Biochemist: The target is a PDZ domain-containing protein from Ixodidae: MDGRMRVTVRRTKPVLGIAIEGGNNTSQQLPRIISIHDSGAASEAGGLQTGHVILEVQGVSTRRMSHGHVAKMIADAYYGSPGGVSLLVGQGPARPRRQSVMIVDD

The starting minibinder is: PPPRFFEAELPARADRELVQRLAALIFRLFEIPDENSPEYRRIRREAMEVFAELMAEAGDDRRAFSFIGAQ

The two are predicted to dock like this:
């Protein structure tokens, strides 16, 4: 089992409070949580951990999403959805390609 | 009006402790509604200084980071 779990973070606080790296257009092809704000809604909801790979946002796979697309989708869902943002996360193999300089200008 | 998330391209080998400090400062900024307040401006300046330190030690390799708040 790859340890996948679905976490829903409702808008109980003004700040969702996660930081992510990666996306389809980067060497970290699947976005990964790198920080969780202790006072934010994500921390309050529980279940999310640094190192988790975000496999889906709102039921939509992140495989084809650029970094900016993932970030915007999470923010828009948290801000605009009364039910909050739903994330499918996993430990994943977490084998990003190295050398992250690939963004838009190589 | 403050953005709902902050996006940055940081060095691939960025100092982990500095990235965590930047995250803490940015999350704090999201919690302060008045961006003209002295507290907001002070924290923003600190975040800019940490960001500059991160970029000064960087090689050419970059990774995209986003710090997600929402209001």

Structural biologist: Every structure and effect on binding described here comes from computational prediction, not from laboratory measurement.

Biochemist: What affinity change is expected from the first step, F65Y+A70G?

Structural biologist: An increase, making this the baseline. Binder Y65, in the second strand, still rests against target E21 and I34 and adds a hydrogen bond to E21. Binder G70 only grazes the target. The new hydroxyl plausibly helps, but the edits aren't separated.

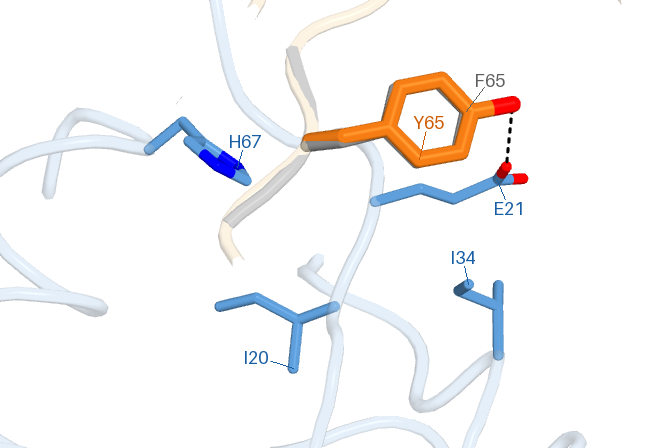
F65Y beside target E21 and I34, with the old side chain gray, the new one orange and target residues blue. Dashes in these pictures mark polar contacts in a single prediction; the discussion ignores those that don't recur across predictions.

Biochemist: Does F5H+Q20A+E31F improve the fit?

Structural biologist: No, predicted binding worsens greatly, and no reliable pose emerges. In the baseline, binder F5 lies against target K72 and A75, while binder Q20 hydrogen-bonds to target I34 and S35, and binder E31 to target H37. Alanine and phenylalanine side chains cannot make those bonds, which may contribute.

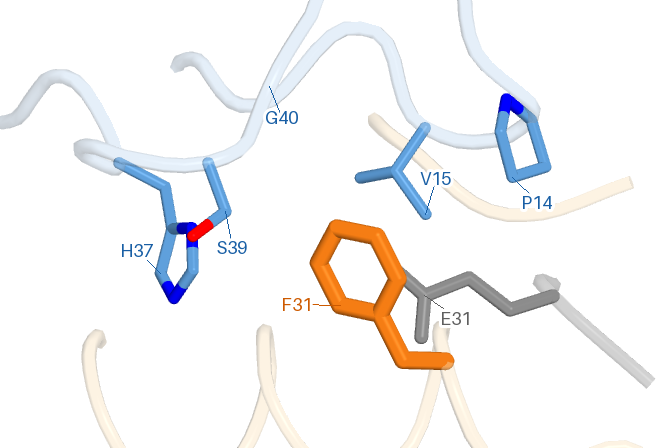
E31F near target V15 and H37.

Biochemist: Imagine the baseline with only A64P changed. How would its affinity compare?

Structural biologist: It is predicted to be higher, so the edit stays. Proline keeps the backbone hydrogen bond to target G22 and the contact with H67, and adds packing against target G22 and T26. Neighboring binder R63 gains contacts too. The ring probably fills space while steadying the strand.

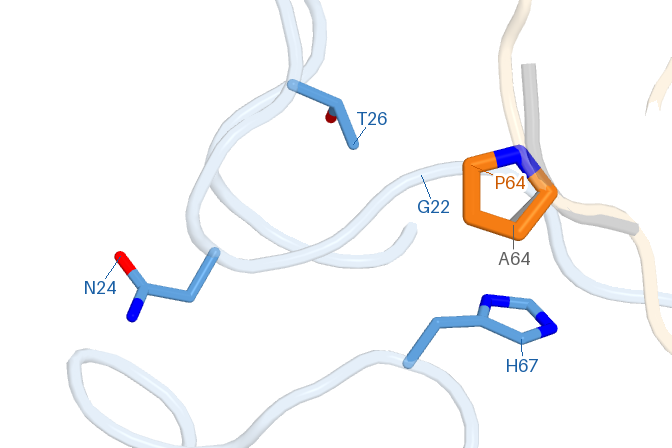
A64P among target G22, T26 and H67.

Biochemist: Is F27Y+R63S+Q71Y worse at binding than the baseline?

Structural biologist: Yes, far worse in the prediction, which cannot place the binder with confidence. Serine cannot preserve binder R63's salt bridge to target E21, and a hydroxyl may fit poorly where binder F27 covers target G17, I18, A19 and H37. No single edit can be blamed.

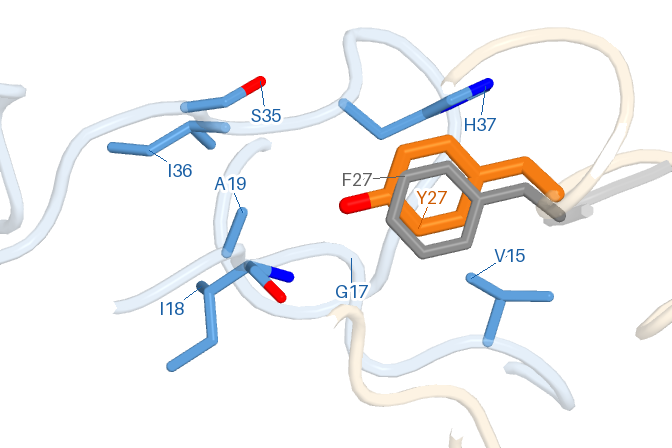
F27Y beside target G17, I18, A19 and H37.

Biochemist: Does D61E+G69A+G70S bind more tightly or more loosely?

Structural biologist: Much more loosely, as modelled. Binder A69 touches target V15 but loses glycine's backbone hydrogen bond to target L16. Binder S70 gains a backbone bond to target P14 and packing with Y78 and Y79, while binder E61 makes no lasting contact. Side chains here may pull the strand's end out of alignment.

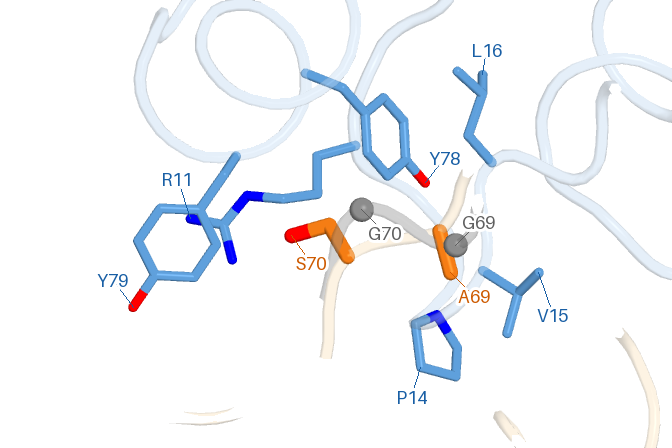
G69A+G70S near target P14, V15, L16 and Y79.

Biochemist: What should F27I+Q71W do to affinity?

Structural biologist: A large decrease is predicted, with no dependable pose. Branched isoleucine may not replace the flat ring of binder F27 against target G17 through A19. However, tryptophan also adds bulk where binder Q71 only skims target P14 and Y79.

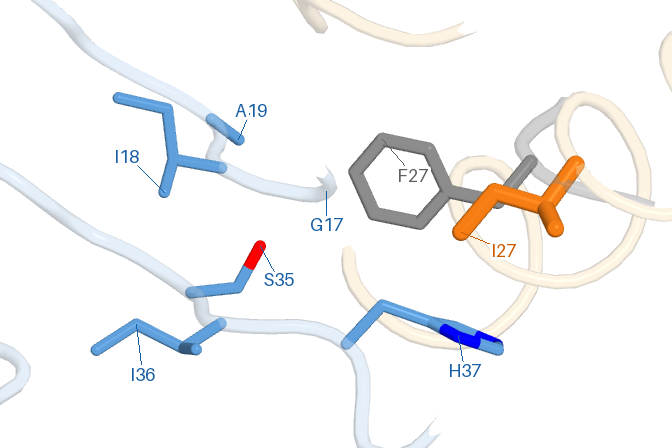
F27I beside target G17, A19 and H37.

Biochemist: Does V19A+R63K+I68M improve complementarity?

Structural biologist: No, computed binding worsens. Binder M68 occupies isoleucine's hydrophobic pocket but misses target I20, suggesting a poorer shape match. Binder K63 keeps the salt bridge to target E21 but loses arginine's contacts with target G22, S27 and Q28. Binder position 19 hardly reaches the target either way.

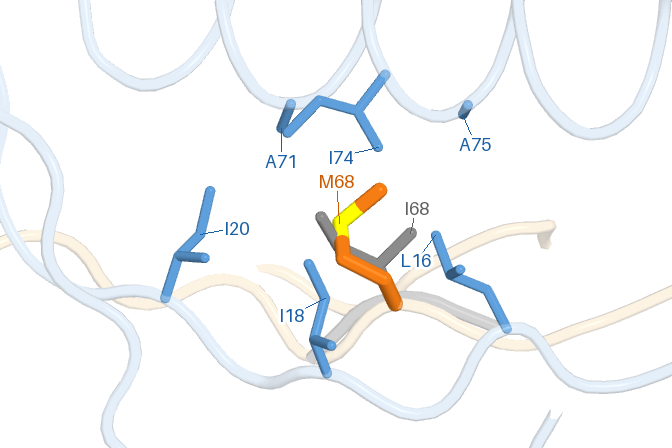
I68M among target L16, I18, I20 and I74.

Biochemist: Suppose the baseline carries R4M+D61K+R63Y. How does its affinity compare?

Structural biologist: Predicted affinity is higher, and this becomes the baseline. The contacts don't explain why. Binder position 4 leaves target Y79 to brush P14 and V15, binder Y63 gives up the salt bridge to target E21, and binder position 61 stays peripheral. Binder P64 shifts from target T26 to N24.

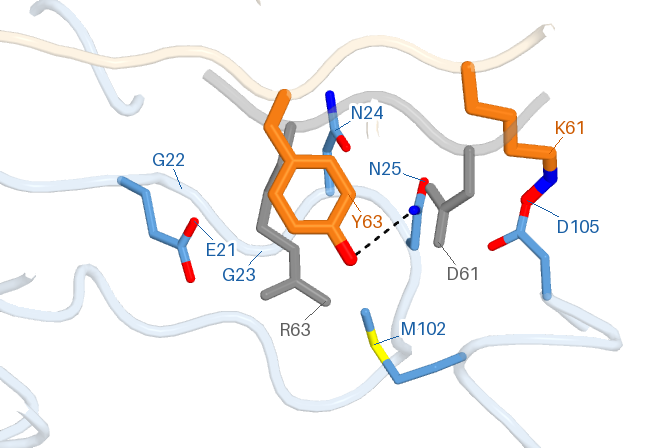
R63Y+D61K near target E21, G22, N24 and N25.

Biochemist: Is M4R+A8V+R41K a weaker binder than that baseline?

Structural biologist: Yes, it is predicted to be weaker. Binder R4 returns to target Y79, while binder positions 8 and 41 have no stable contact before or after. Elsewhere, hydrogen bonds from binder Q20 to target S35 and binder Y65 to target E21 disappear, possibly contributing.

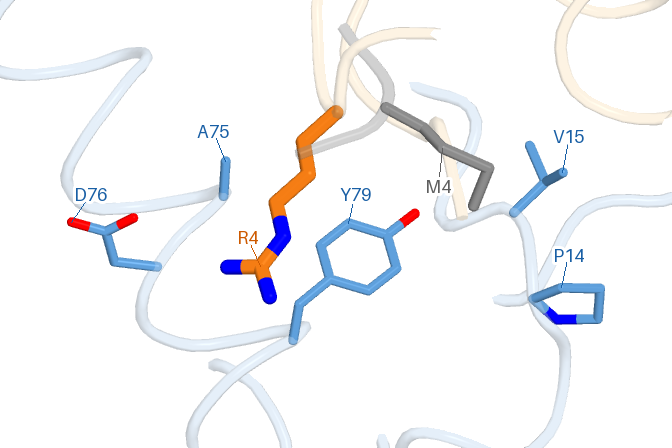
M4R with target P14, V15 and Y79.

Biochemist: Would M4R+E7Q+K61E hold the target more tightly or more loosely?

Structural biologist: More loosely, by prediction. Binder R4 gains a salt bridge to target D76 and contact with Y79, while binder positions 7 and 61 remain at the fringe. An added salt bridge evidently doesn't guarantee a better design.

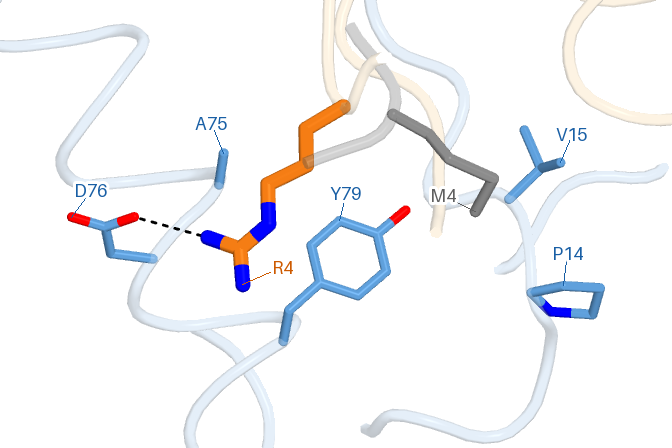
M4R with target A75, D76 and Y79.

Biochemist: What change in affinity is expected for F6I+E7Q?

Structural biologist: A decrease. Binder position 6 has no persistent target contact, and position 7 just brushes target H67 and G68 with either side chain. Phenylalanine might support the binder's own fold, but the contacts leave the cause open.

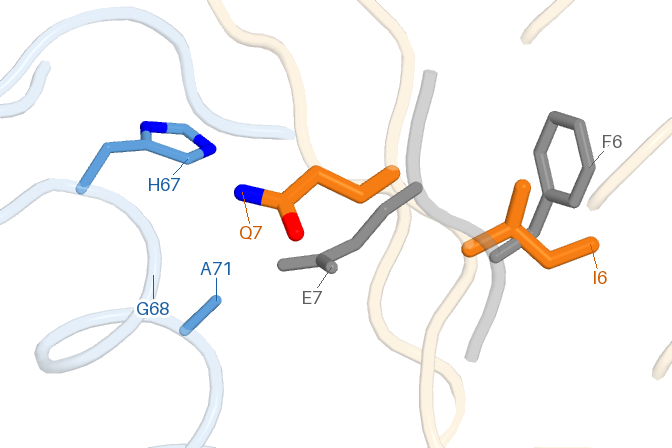
E7Q+F6I with target H67, G68 and A71.

Biochemist: Does P64N+Y65N make the surfaces match better?

Structural biologist: No, modelled binding worsens sharply. Binder N64 keeps the backbone bond to target G22 and adds one to H67, but loses proline's packing on target G22 and N24. Binder N65 loses the hydrogen bond to target E21 and the contact with I34. Small amides seem poor substitutes for these rings.

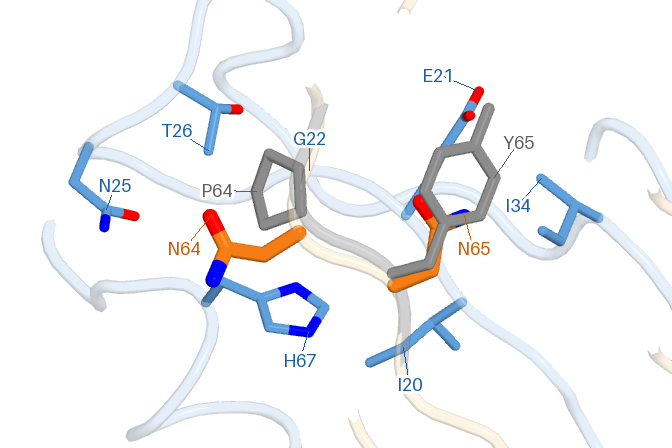
P64N+Y65N beside target E21, G22, I34 and H67.

Biochemist: If M4R is the only difference from the baseline, how does affinity compare?

Structural biologist: It is predicted to be lower. Arginine only grazes target Y79, much as methionine grazes target P14 and V15, and binder I68 loses contact with target I20. This step isolates a preference for methionine over arginine, perhaps through an indirect effect on how the binder sits.

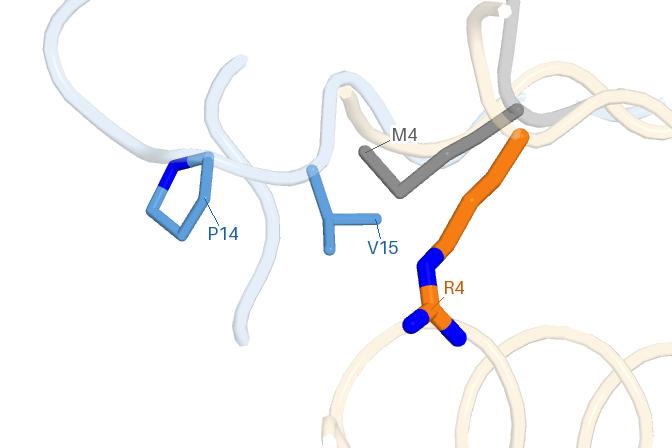
M4R near target P14 and V15.

Biochemist: Does E7Q+A23I+I68V bind less well than the baseline?

Structural biologist: Yes, far less well by prediction, without a trustworthy pose. Valine may underfill the pocket of binder I68, and isoleucine may crowd the spot where binder A23 approaches target S35. Their effects can't be separated from that of E7Q.

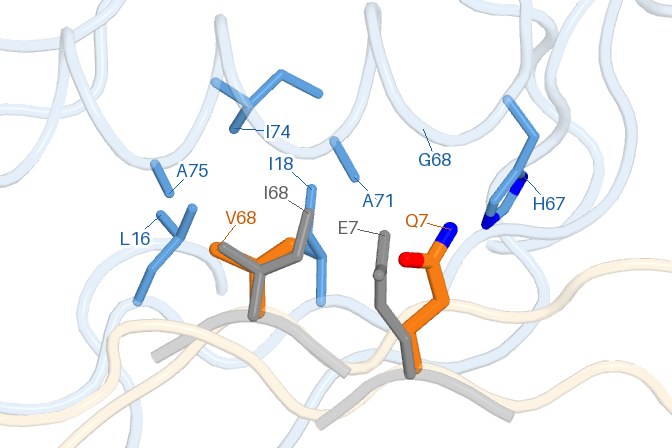
I68V+E7Q with target L16, I18, H67 and I74.

Biochemist: Is binding tighter or looser with K61Y+Q71A?

Structural biologist: Looser, as computed. Binder A71 keeps contact with target Y79 and adds packing against target A75 and D76, plus a backbone bond to A75. Binder Y61 loses lysine's faint touch on target N24. These contacts don't account for the decline.

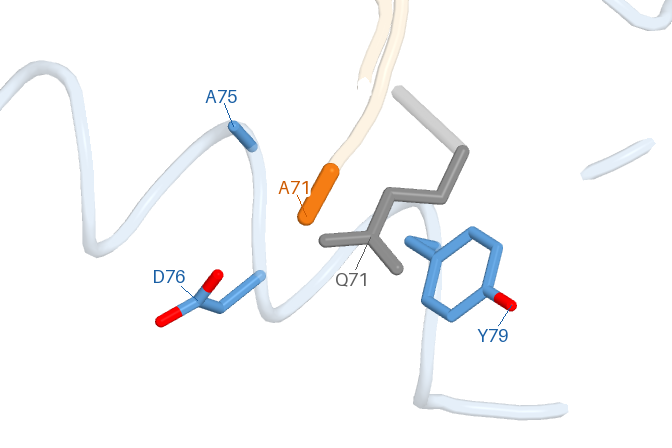
Q71A near target A75, D76 and Y79, with the old binder laid onto the new pose.

Biochemist: How is affinity expected to respond to Q20D+E31L+G69I?

Structural biologist: With a large predicted drop, and no credible pose. Aspartate may be too short for glutamine's bonds to target I34 and S35, and leucine's side chain cannot hydrogen-bond to target H37. Isoleucine may also obstruct the backbone pairing of binder position 69 with target L16.

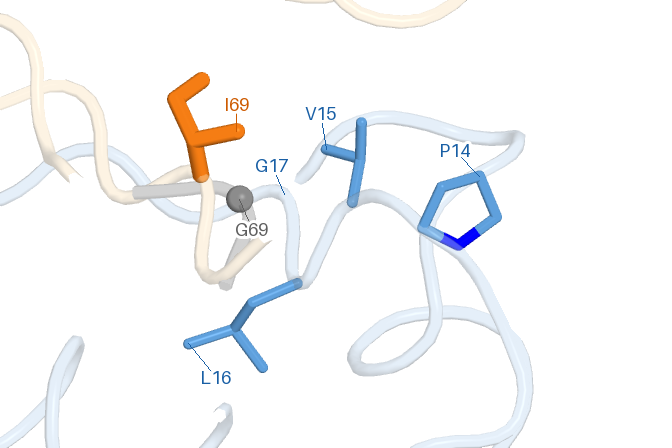
G69I beside target V15, L16 and G17.

Biochemist: Which design comes out best overall?

Structural biologist: The one carrying R4M+D61K+R63Y+A64P+Y65 from F65Y, together with A70G. It has a confidently modelled interface and is predicted to bind far better than the start: PPPMFFEAELPARADRELVQRLAALIFRLFEIPDENSPEYRRIRREAMEVFAELMAEAGDKRYPYSFIGGQ

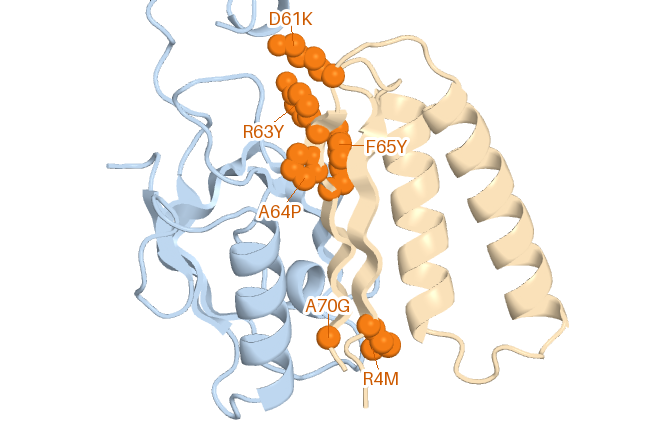
The final complex, with the target pale blue, the binder pale orange and side chains that differ from the start as orange spheres.

Biochemist: What does this target want from a binder?

Structural biologist: The predictions favor a strand, binder positions 64 to 69, whose backbone pairs with the target between L16 and G22. Along it, they favor proline at 64, tyrosine at 65 to reach target E21 and I34, and isoleucine at 68 to fill the hydrophobic pocket. Binder S66 bonds to target H67, and glycines at 69 and 70 finish the strand.

From the binder's first helix, aromatic F27 covers target G17 through A19, while polar Q20 and E31 bond to target S35 and H37, respectively. At binder position 4, methionine is favored over arginine.

The predictions argue against removing those rings or polar groups, reshaping binder I68, or enlarging binder G69, though these warnings rest on combined edits. A salt bridge at the rim appears dispensable.